The target is a helix-turn-helix transcriptional regulator from Priestia: MKEFKLRGKVVRMARILKSIKGRELADRTGISYRYLSKIELEERSVSVRNEFKLIREFRELGISEAELLALTLIVNYQKSEVQ

The starting binder is an antibody Fv, a pair of heavy and light variable domains: VH: QVQLQESGPGLVAPSQSLSITCTVSGFSLTSYAVNWVRQPPGKGLEWLGMIYPNGRTYYNSALKSRLSISKDNSKSQVFLKMNSLHTDDTARYYCARTQASALGYWGQGTTVTVSS VL: DIVLTQSPASLSASVGETVTITCRASGNVGFGLAWYQQKQGKSPQLLVYYVDDLADGVPSRFSGSGSGTQYSLKINSLQPDDFGSYYCQHYFTSPLTFGGGTKLEIK

This is the structural model for those sequences.
């Protein structure tokens, strides 16, 4: 069961951890590179449809939903600490 | 260029085992999952199973006890093994690579006939 | 396991007509639905993925739609090259399953 909403910062972190270029992830998901870049900068939110695409491609790349949750907790904690 | 090619025995006797090799090129087995699908003559497509880049496998529920999928990343080969063959296992066998989680690239398939 | 029921099992249509093939799932498959075309003697080819995204090179007269448990493939302005069999397939959960197929004959 998914316990979090996928954030664009987490998408970027997960992609970089697996050494996947932004253009490669865009190609894998069918999300345009320009739109994916906006997602990663959090200029656009991750839609339910795009979340489905990203989670499935990350799973194939070896990043589980549990690992995505862990990254989400780290990103949320860091934001809280800075403020 | 992504390519997949199946190689199998052609004719196999009932109760024996089937082994098919899928040789791939144009991509790494460490980056994409590969699926196996079969099609009996004049019938529809039946998903058999898949192997993920990390080696995890999933199987058709009805056939799980007889199927095994494995791979050799360095040789760019995926293997399908099916035990205890029946004549109903006569089919064309395909391997296919994922594209956006669907099956975007297919081999030409290899025909396996199970007959005495 | 999720069972996909396609209808009709076969149909005949004239060049220039519009046809719709349906795929009903026994459980929710969300966005995890694809359509394939298979011409006689050939391997299947991906037409549509994620319900309504066209695969590269697929003409815009093909379109997918649906949500939940009800999905459709629409072919506008049928061409002679469109004859063959069509299959839906879900990849929402394991195991993956195909629909039973729809044979389209051009008349």
């Amino acid at each position: 069961m998914k316990e979090f909403k996928l954030r664009g910062k987490v998408v970027r972190m997960a992609r970089i951890l697996k050494s996947i270029k932004g253009r490669e992830l865009a190609d894998r998901t069918g999300i345009s590179y320009r739109y994916l870049s906006k997602i990663e900068l959090e200029e656009r939110s991750v839609s339910v449809r795009n979340e489905f695409k990203l989670i499935r491609e990350f799973r194939e790349l070896g990043i589980s939903e549990a690992e995505l949750l862990a990254l989400t907790l780290i990103v949320n904690y860091q934001k809280s600490e800075v403020q | 260029q992504v390519q997949l090619q199946e190689s199998g025995p052609g004719l196999v006797a009932p109760s024996q085992s089937l082994s098919i090799t899928c040789t791939v090129s144009g991509f790494s087995l460490t980056s994409y999952a590969v699926n196996w699908v079969r099609q009996p003559p004049g019938k529809g497509l039946e998903w058999l199973g898949m192997i993920y880049p990390n080696g995890r496998t999933y199987y058709n529920s009805a056939l799980k006890s007889r199927l095994s999928i494995s791979k050799d990343n360095s040789k760019s080969q995926v293997f399908l093994k099916m035990n205890s063959l029946h004549t109903d296992d006569t089919a064309r066998y395909y391997c296919a690579r994922t594209q956006a989680s669907a099956l975007g690239y297919w081999g030409q398939g290899t025909t396996v006939t199970v007959s005495s | 396991d999720i069972v996909l029921t396609q209808s009709p099992a076969s149909l005949s249509a004239s060049v220039g007509e519009t046809v719709t093939i349906t795929c009903r799932a026994s459980g929710n498959v969300g966005f995890g639905l694809a359509w394939y075309q298979q011409k006689q003697g050939k391997s299947p080819q991906l037409l549509v993925y994620y319900v309504d995204d066209l695969a590269d090179g697929v003409p815009s007269r093909f379109s997918g739609s649906g949500s939940g448990t009800q999905y459709s493939l629409k072919i506008n302005s049928l061409q002679p090259d469109d004859f063959g069999s069509y299959y839906c397939q879900h990849y929402f959960t394991s195991p993956l399953t195909f629909g039973g197929g729809t044979k389209l004959e051009i008349k």

The site is mostly helical and highly charged. The heavy chain meets target Arg28, Arg56, Glu57, Arg59 and Glu60. The light chain covers the hydrophobic Val48 and Phe52 of the target and its basic Arg49, Lys53 and Arg56.

Numbering is sequential along each chain, and binder residues are marked heavy or light. All structures and outcomes are computed, not measured, with each effect drawn from a comparison of predicted interfaces. Each step is judged against the reference, the best design up to that point.

Introducing light phenylalanine 31 to aspartate sharply lowers the predicted affinity. In the reference, this CDR-L1 ring rests against target Val48, Arg49 and Phe52, whereas the variant cannot be placed reliably. A short, charged side chain is probably a poor cover for this largely nonpolar patch, even with an arginine nearby. The starting design remains the reference.

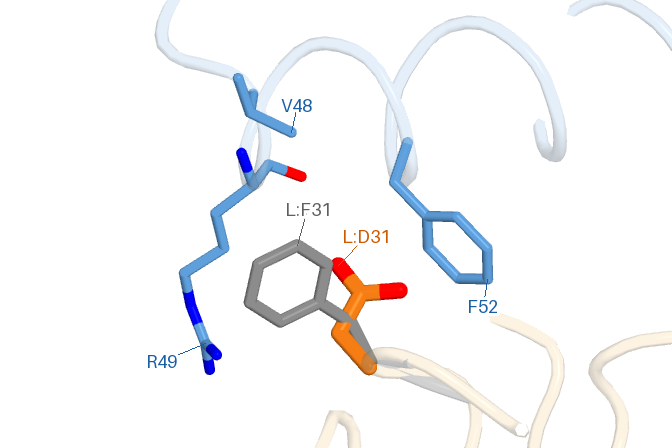
Light phenylalanine 31 to aspartate, laid onto the earlier design's pose by target Val48, Arg49 and Phe52, with the old side chain gray, the new one orange and the target blue. Only one of the repeated predictions is pictured each time, with dashes for its possible hydrogen bonds; only those that persist from model to model count as bonds in the text.

If light glycine 30 to lysine and light aspartate 52 to serine are engineered together, the target is predicted to find the binder a tighter partner. Light Lys30 lies against target Phe52, where glycine had no stable contact. In CDR-L2, light Ser52 replaces a salt bridge to target Arg49 with a hydrogen bond, and heavy Ala100 gains a backbone hydrogen bond to the backbone of target Arg28. The lysine's hydrocarbon stem may extend the nonpolar cover, but the credit cannot be divided. Both mutations enter the reference.

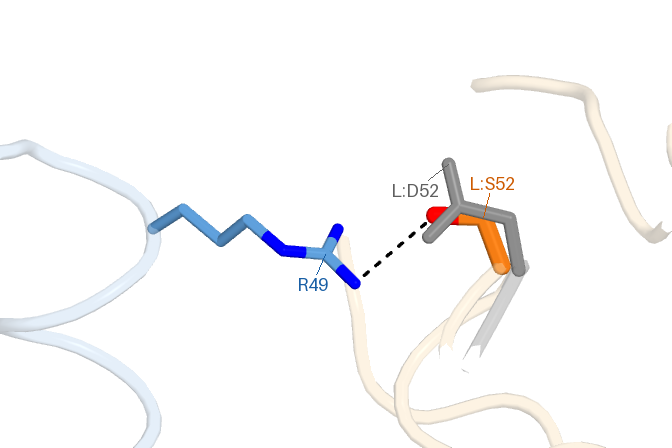
Light aspartate 52 to serine, beside target Arg49.

The next step pairs heavy alanine 33 to histidine with light phenylalanine 31 to glutamate, which greatly hurts modelled binding. Heavy Ala33 had nestled against target Glu60 and hydrogen-bonded to it through the backbone. No dependable pose emerges for the variant. Histidine may crowd that spot, although another acid in place of light Phe31 could suffice to explain the loss. Neither mutation is kept.

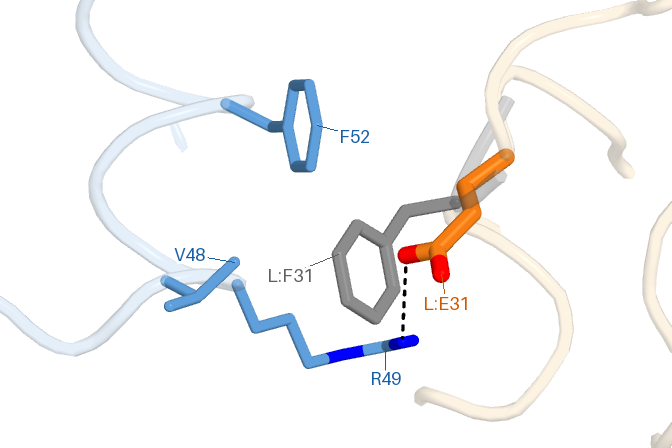
Light phenylalanine 31 to glutamate, with target Val48, Arg49 and Phe52.

Introducing heavy serine 101 to proline with light phenylalanine 31 to glycine lowers the expected affinity steeply, and the pose is again uncertain. In CDR-H3, the serine had hydrogen-bonded to target Arg56 and Glu57, reaching the latter through its backbone too. Proline has neither a hydroxyl nor a backbone amide hydrogen, while glycine strips away the light-chain ring. Either could be responsible, and the reference stands.

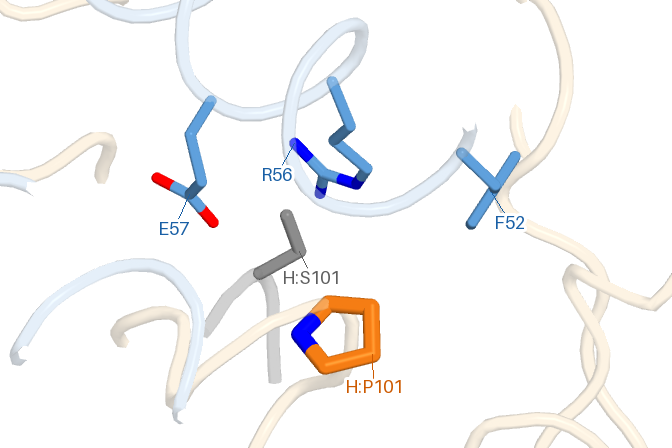
Heavy serine 101 to proline, with target Phe52, Arg56 and Glu57.

With light serine 94 to aspartate, the binder is predicted to be an essentially unchanged partner. This CDR-L3 position, previously without a lasting contact, forms a salt bridge to target Arg59, but light Phe92 loses its backbone hydrogen bond to target Arg56. The gain and loss may cancel, and the mutation is not adopted.

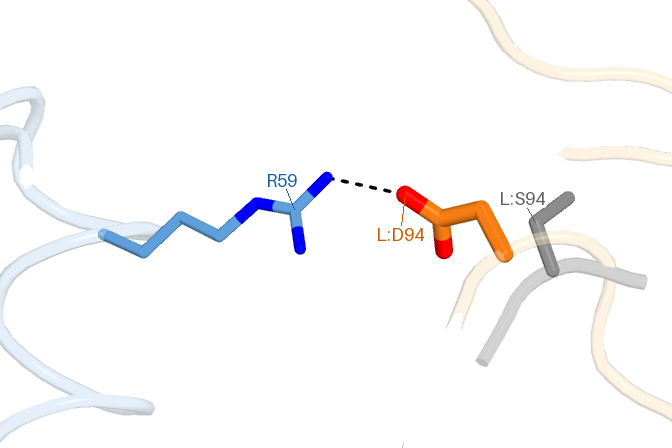
Light serine 94 to aspartate, near target Arg59.

Heavy tyrosine 52 to glycine is evaluated with light phenylalanine 92 to isoleucine, and the pair badly hurts computed binding. Light Ile92 still touches target Phe52, though without the backbone bond to target Arg56. In CDR-H2, glycine gives up the tyrosine's packing on target Arg59 and Glu60, and heavy Ala33 and Pro53 also lose hold of that glutamate. Heavy Ser101 now leans on target Arg56, evidently too little to compensate. The tyrosine may brace this whole corner, but its effect is not isolated. Both mutations are dropped.

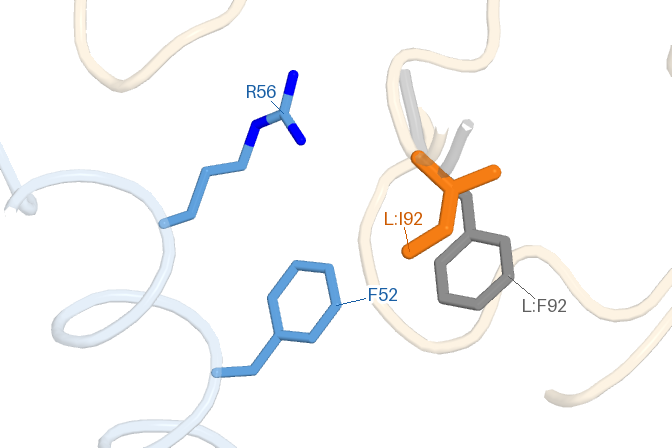
Light phenylalanine 92 to isoleucine, with target Phe52 and Arg56.

Introducing heavy threonine 98 to asparagine raises the predicted affinity. Both residues hydrogen-bond to target Glu60 from CDR-H3, but asparagine also packs against it. Its longer reach plausibly gives a closer fit, outweighing a hydrogen bond lost between heavy Ser101 and target Glu57. This design becomes the reference.

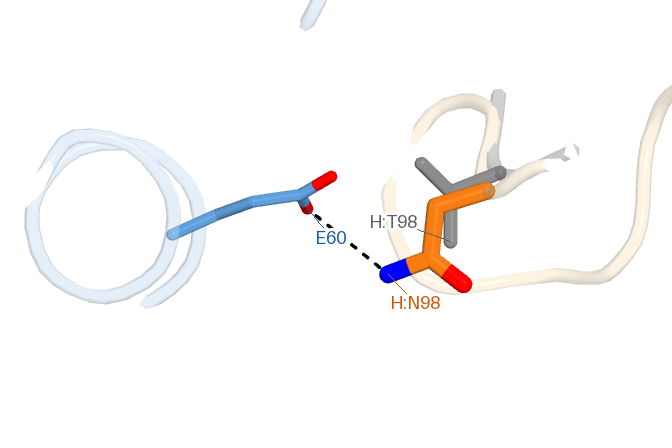
Heavy threonine 98 to asparagine, beside target Glu60.

If heavy tyrosine 52 to arginine and light serine 52 to asparagine are built in, the target is expected to find a far looser partner. Light Asn52 preserves the hydrogen bond to target Arg49, and heavy Ser101 regains its bond to target Glu57. Heavy Arg52, however, no longer packs on target Glu60 and presses its positive charge close to target Arg59. That repulsion is the likelier cause, and the pair is set aside.

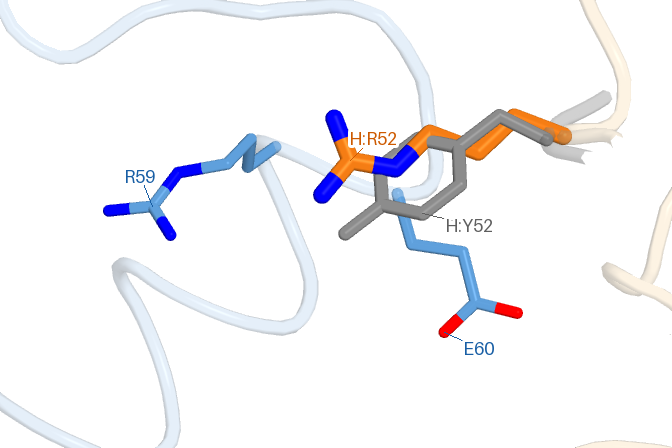
Heavy tyrosine 52 to arginine, with target Arg59 and Glu60.

Heavy glutamine 99 to leucine, evaluated alone, hurts predicted binding. The glutamine hydrogen-bonds to the backbone of target Asp27, which leucine cannot do with its nonpolar side chain, and no persistent contact takes its place. The return of the bond from heavy Ser101 to target Glu57 apparently falls short of repaying this. Glutamine stays.

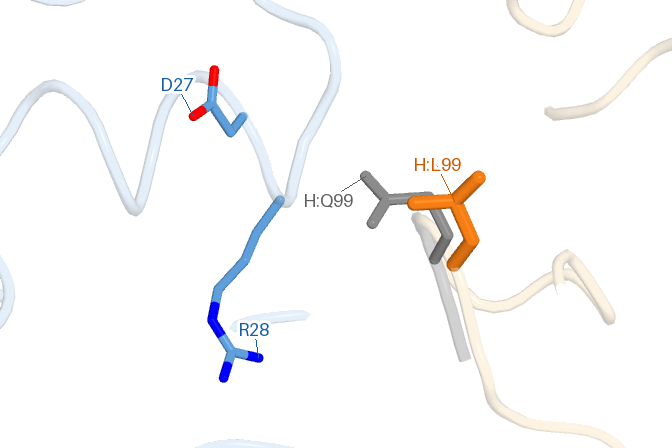
Heavy glutamine 99 to leucine, with target Asp27 and Arg28.

Introducing heavy serine 31 to aspartate lowers the modelled affinity. This CDR-H1 residue holds target Arg28 through its backbone both before and after the mutation. The new carboxylate forms no salt bridge with that arginine and instead lies near target Glu24, where like charges probably repel. The reference is unchanged.

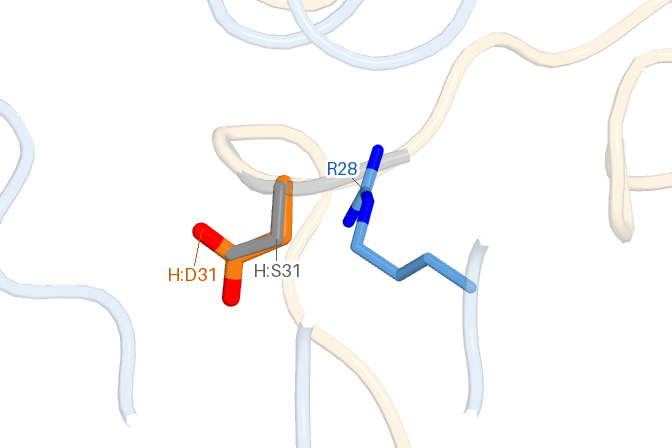
Heavy serine 31 to aspartate, beside target Arg28.

With heavy tyrosine 52 to phenylalanine and heavy serine 101 to proline, the binder is predicted to be a much looser partner. It has no trustworthy pose to inspect. Phenylalanine retains the ring that lay on target Arg59 and Glu60, and the serine only grazes target Arg56 and Glu57 in this reference, so the old contacts explain little. Proline may distort CDR-H3, though a role for the tyrosine hydroxyl cannot be excluded. Neither is carried forward.

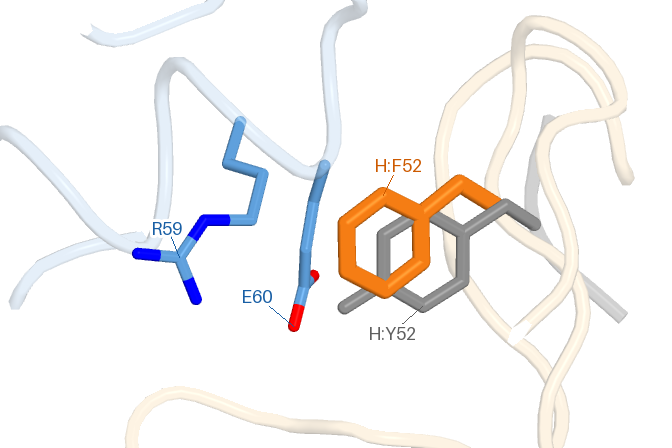
Heavy tyrosine 52 to phenylalanine, with target Arg59 and Glu60.

Heavy alanine 33 to lysine is evaluated with heavy glutamine 99 to asparagine, and computed binding suffers heavily. The lysine makes a salt bridge to target Glu60 but also approaches the positive target Arg56, while the shorter heavy Asn99 no longer reaches target Asp27. Light Tyr50 gains a hydrogen bond to target Glu57, yet heavy Ser31, Tyr52 and Pro53 lose contacts with target Arg28, Arg59 and Glu60, respectively. This spread suggests that the heavy-chain loops are displaced, and the variant is discarded.

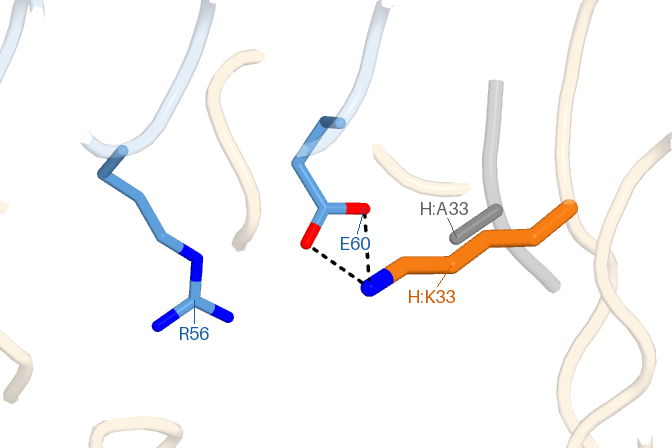
Heavy alanine 33 to lysine, with target Arg56 and Glu60.

Introducing heavy alanine 100 to arginine together with light tyrosine 91 to phenylalanine raises the expected affinity. The alanine had only a backbone link to target Arg28. Arginine instead forms a salt bridge with target Asp27, hydrogen-bonds to its backbone and lies along target Thr29 and Gly30. It seems to take over from heavy Gln99, whose bond to that backbone disappears. In CDR-L3, light Phe91 keeps the backbone hydrogen bond to target Arg56 and now packs on it as well. Either mutation may contribute, and both join the reference.

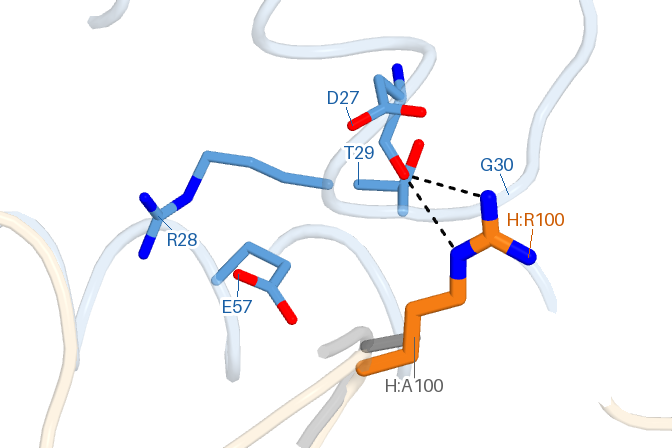
Heavy alanine 100 to arginine, with target Asp27, Arg28, Thr29, Gly30 and Glu57.

If heavy alanine 33 to valine is engineered in, the target is predicted to find about the same partner. Valine still touches target Glu60, but the backbone hydrogen bond goes, as does the packing of heavy Pro53 on that residue. The extra nonpolar bulk may just offset these losses. Alanine is retained.

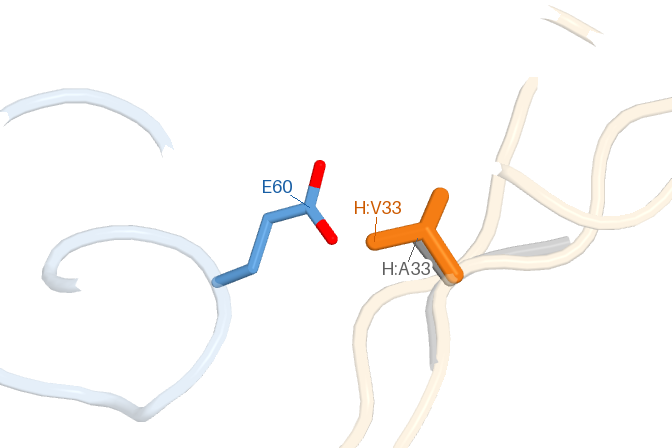
Heavy alanine 33 to valine, beside target Glu60.

Heavy arginine 56 to asparagine, evaluated with light phenylalanine 31 to tyrosine, neither helps nor hurts modelled binding appreciably. Heavy position 56 has no consistent contact in either form. Light Tyr31 covers target Val48, Arg49 and Phe52 just as phenylalanine does, suggesting that the ring is what matters there. The reference holds.

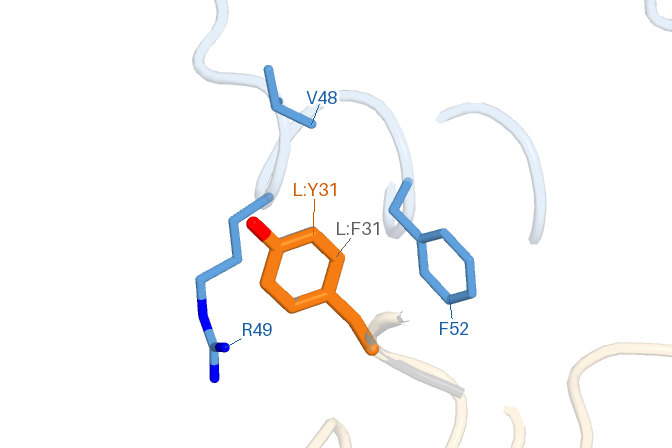
Light phenylalanine 31 to tyrosine, with target Val48, Arg49 and Phe52.

The best design overall carries heavy Asn98 and Arg100 with light Lys30, Ser52 and Phe91. It has a confidently modelled interface and is predicted to bind far better than the start, although the light Lys30 contact with target Phe52 does not persist in it.

Its sequence is: VH: QVQLQESGPGLVAPSQSLSITCTVSGFSLTSYAVNWVRQPPGKGLEWLGMIYPNGRTYYNSALKSRLSISKDNSKSQVFLKMNSLHTDDTARYYCARNQRSALGYWGQGTTVTVSS VL: DIVLTQSPASLSASVGETVTITCRASGNVKFGLAWYQQKQGKSPQLLVYYVSDLADGVPSRFSGSGSGTQYSLKINSLQPDDFGSYYCQHFFTSPLTFGGGTKLEIK

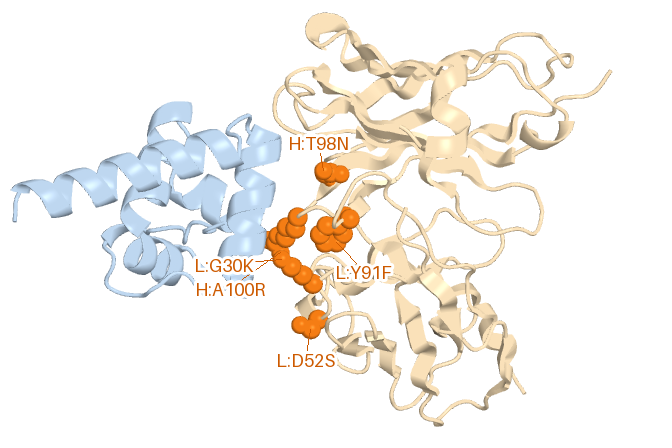
The whole final complex, with the target pale blue, the binder pale orange and the side chains that differ from the start as orange spheres.

For this target, the predictions favor an aromatic ring at light 31 over target Val48, Arg49 and Phe52, supported by light Tyr50 and Phe92. They favor keeping light Asp53 paired with target Arg49 and Lys53, while a neutral serine serves at light 52. Around target Glu60, they favor asparagine at heavy 98, a small nonpolar residue at heavy 33 and tyrosine at heavy 52. Target Asp27 appears to want a long hydrogen-bond donor, supplied by heavy Gln99 or Arg100, and the arginine is favored in company with light Phe91 against target Arg56.

The predictions disfavor losing the ring at light 31 and placing an acid at heavy 31. On the evidence of paired mutations only, they also warn against proline at heavy 101 and long basic side chains at heavy 33 or 52. Acids and bases lie close together on this surface, so a new charge looks most promising where it can reach a partner without meeting its own kind or disturbing nearby contacts.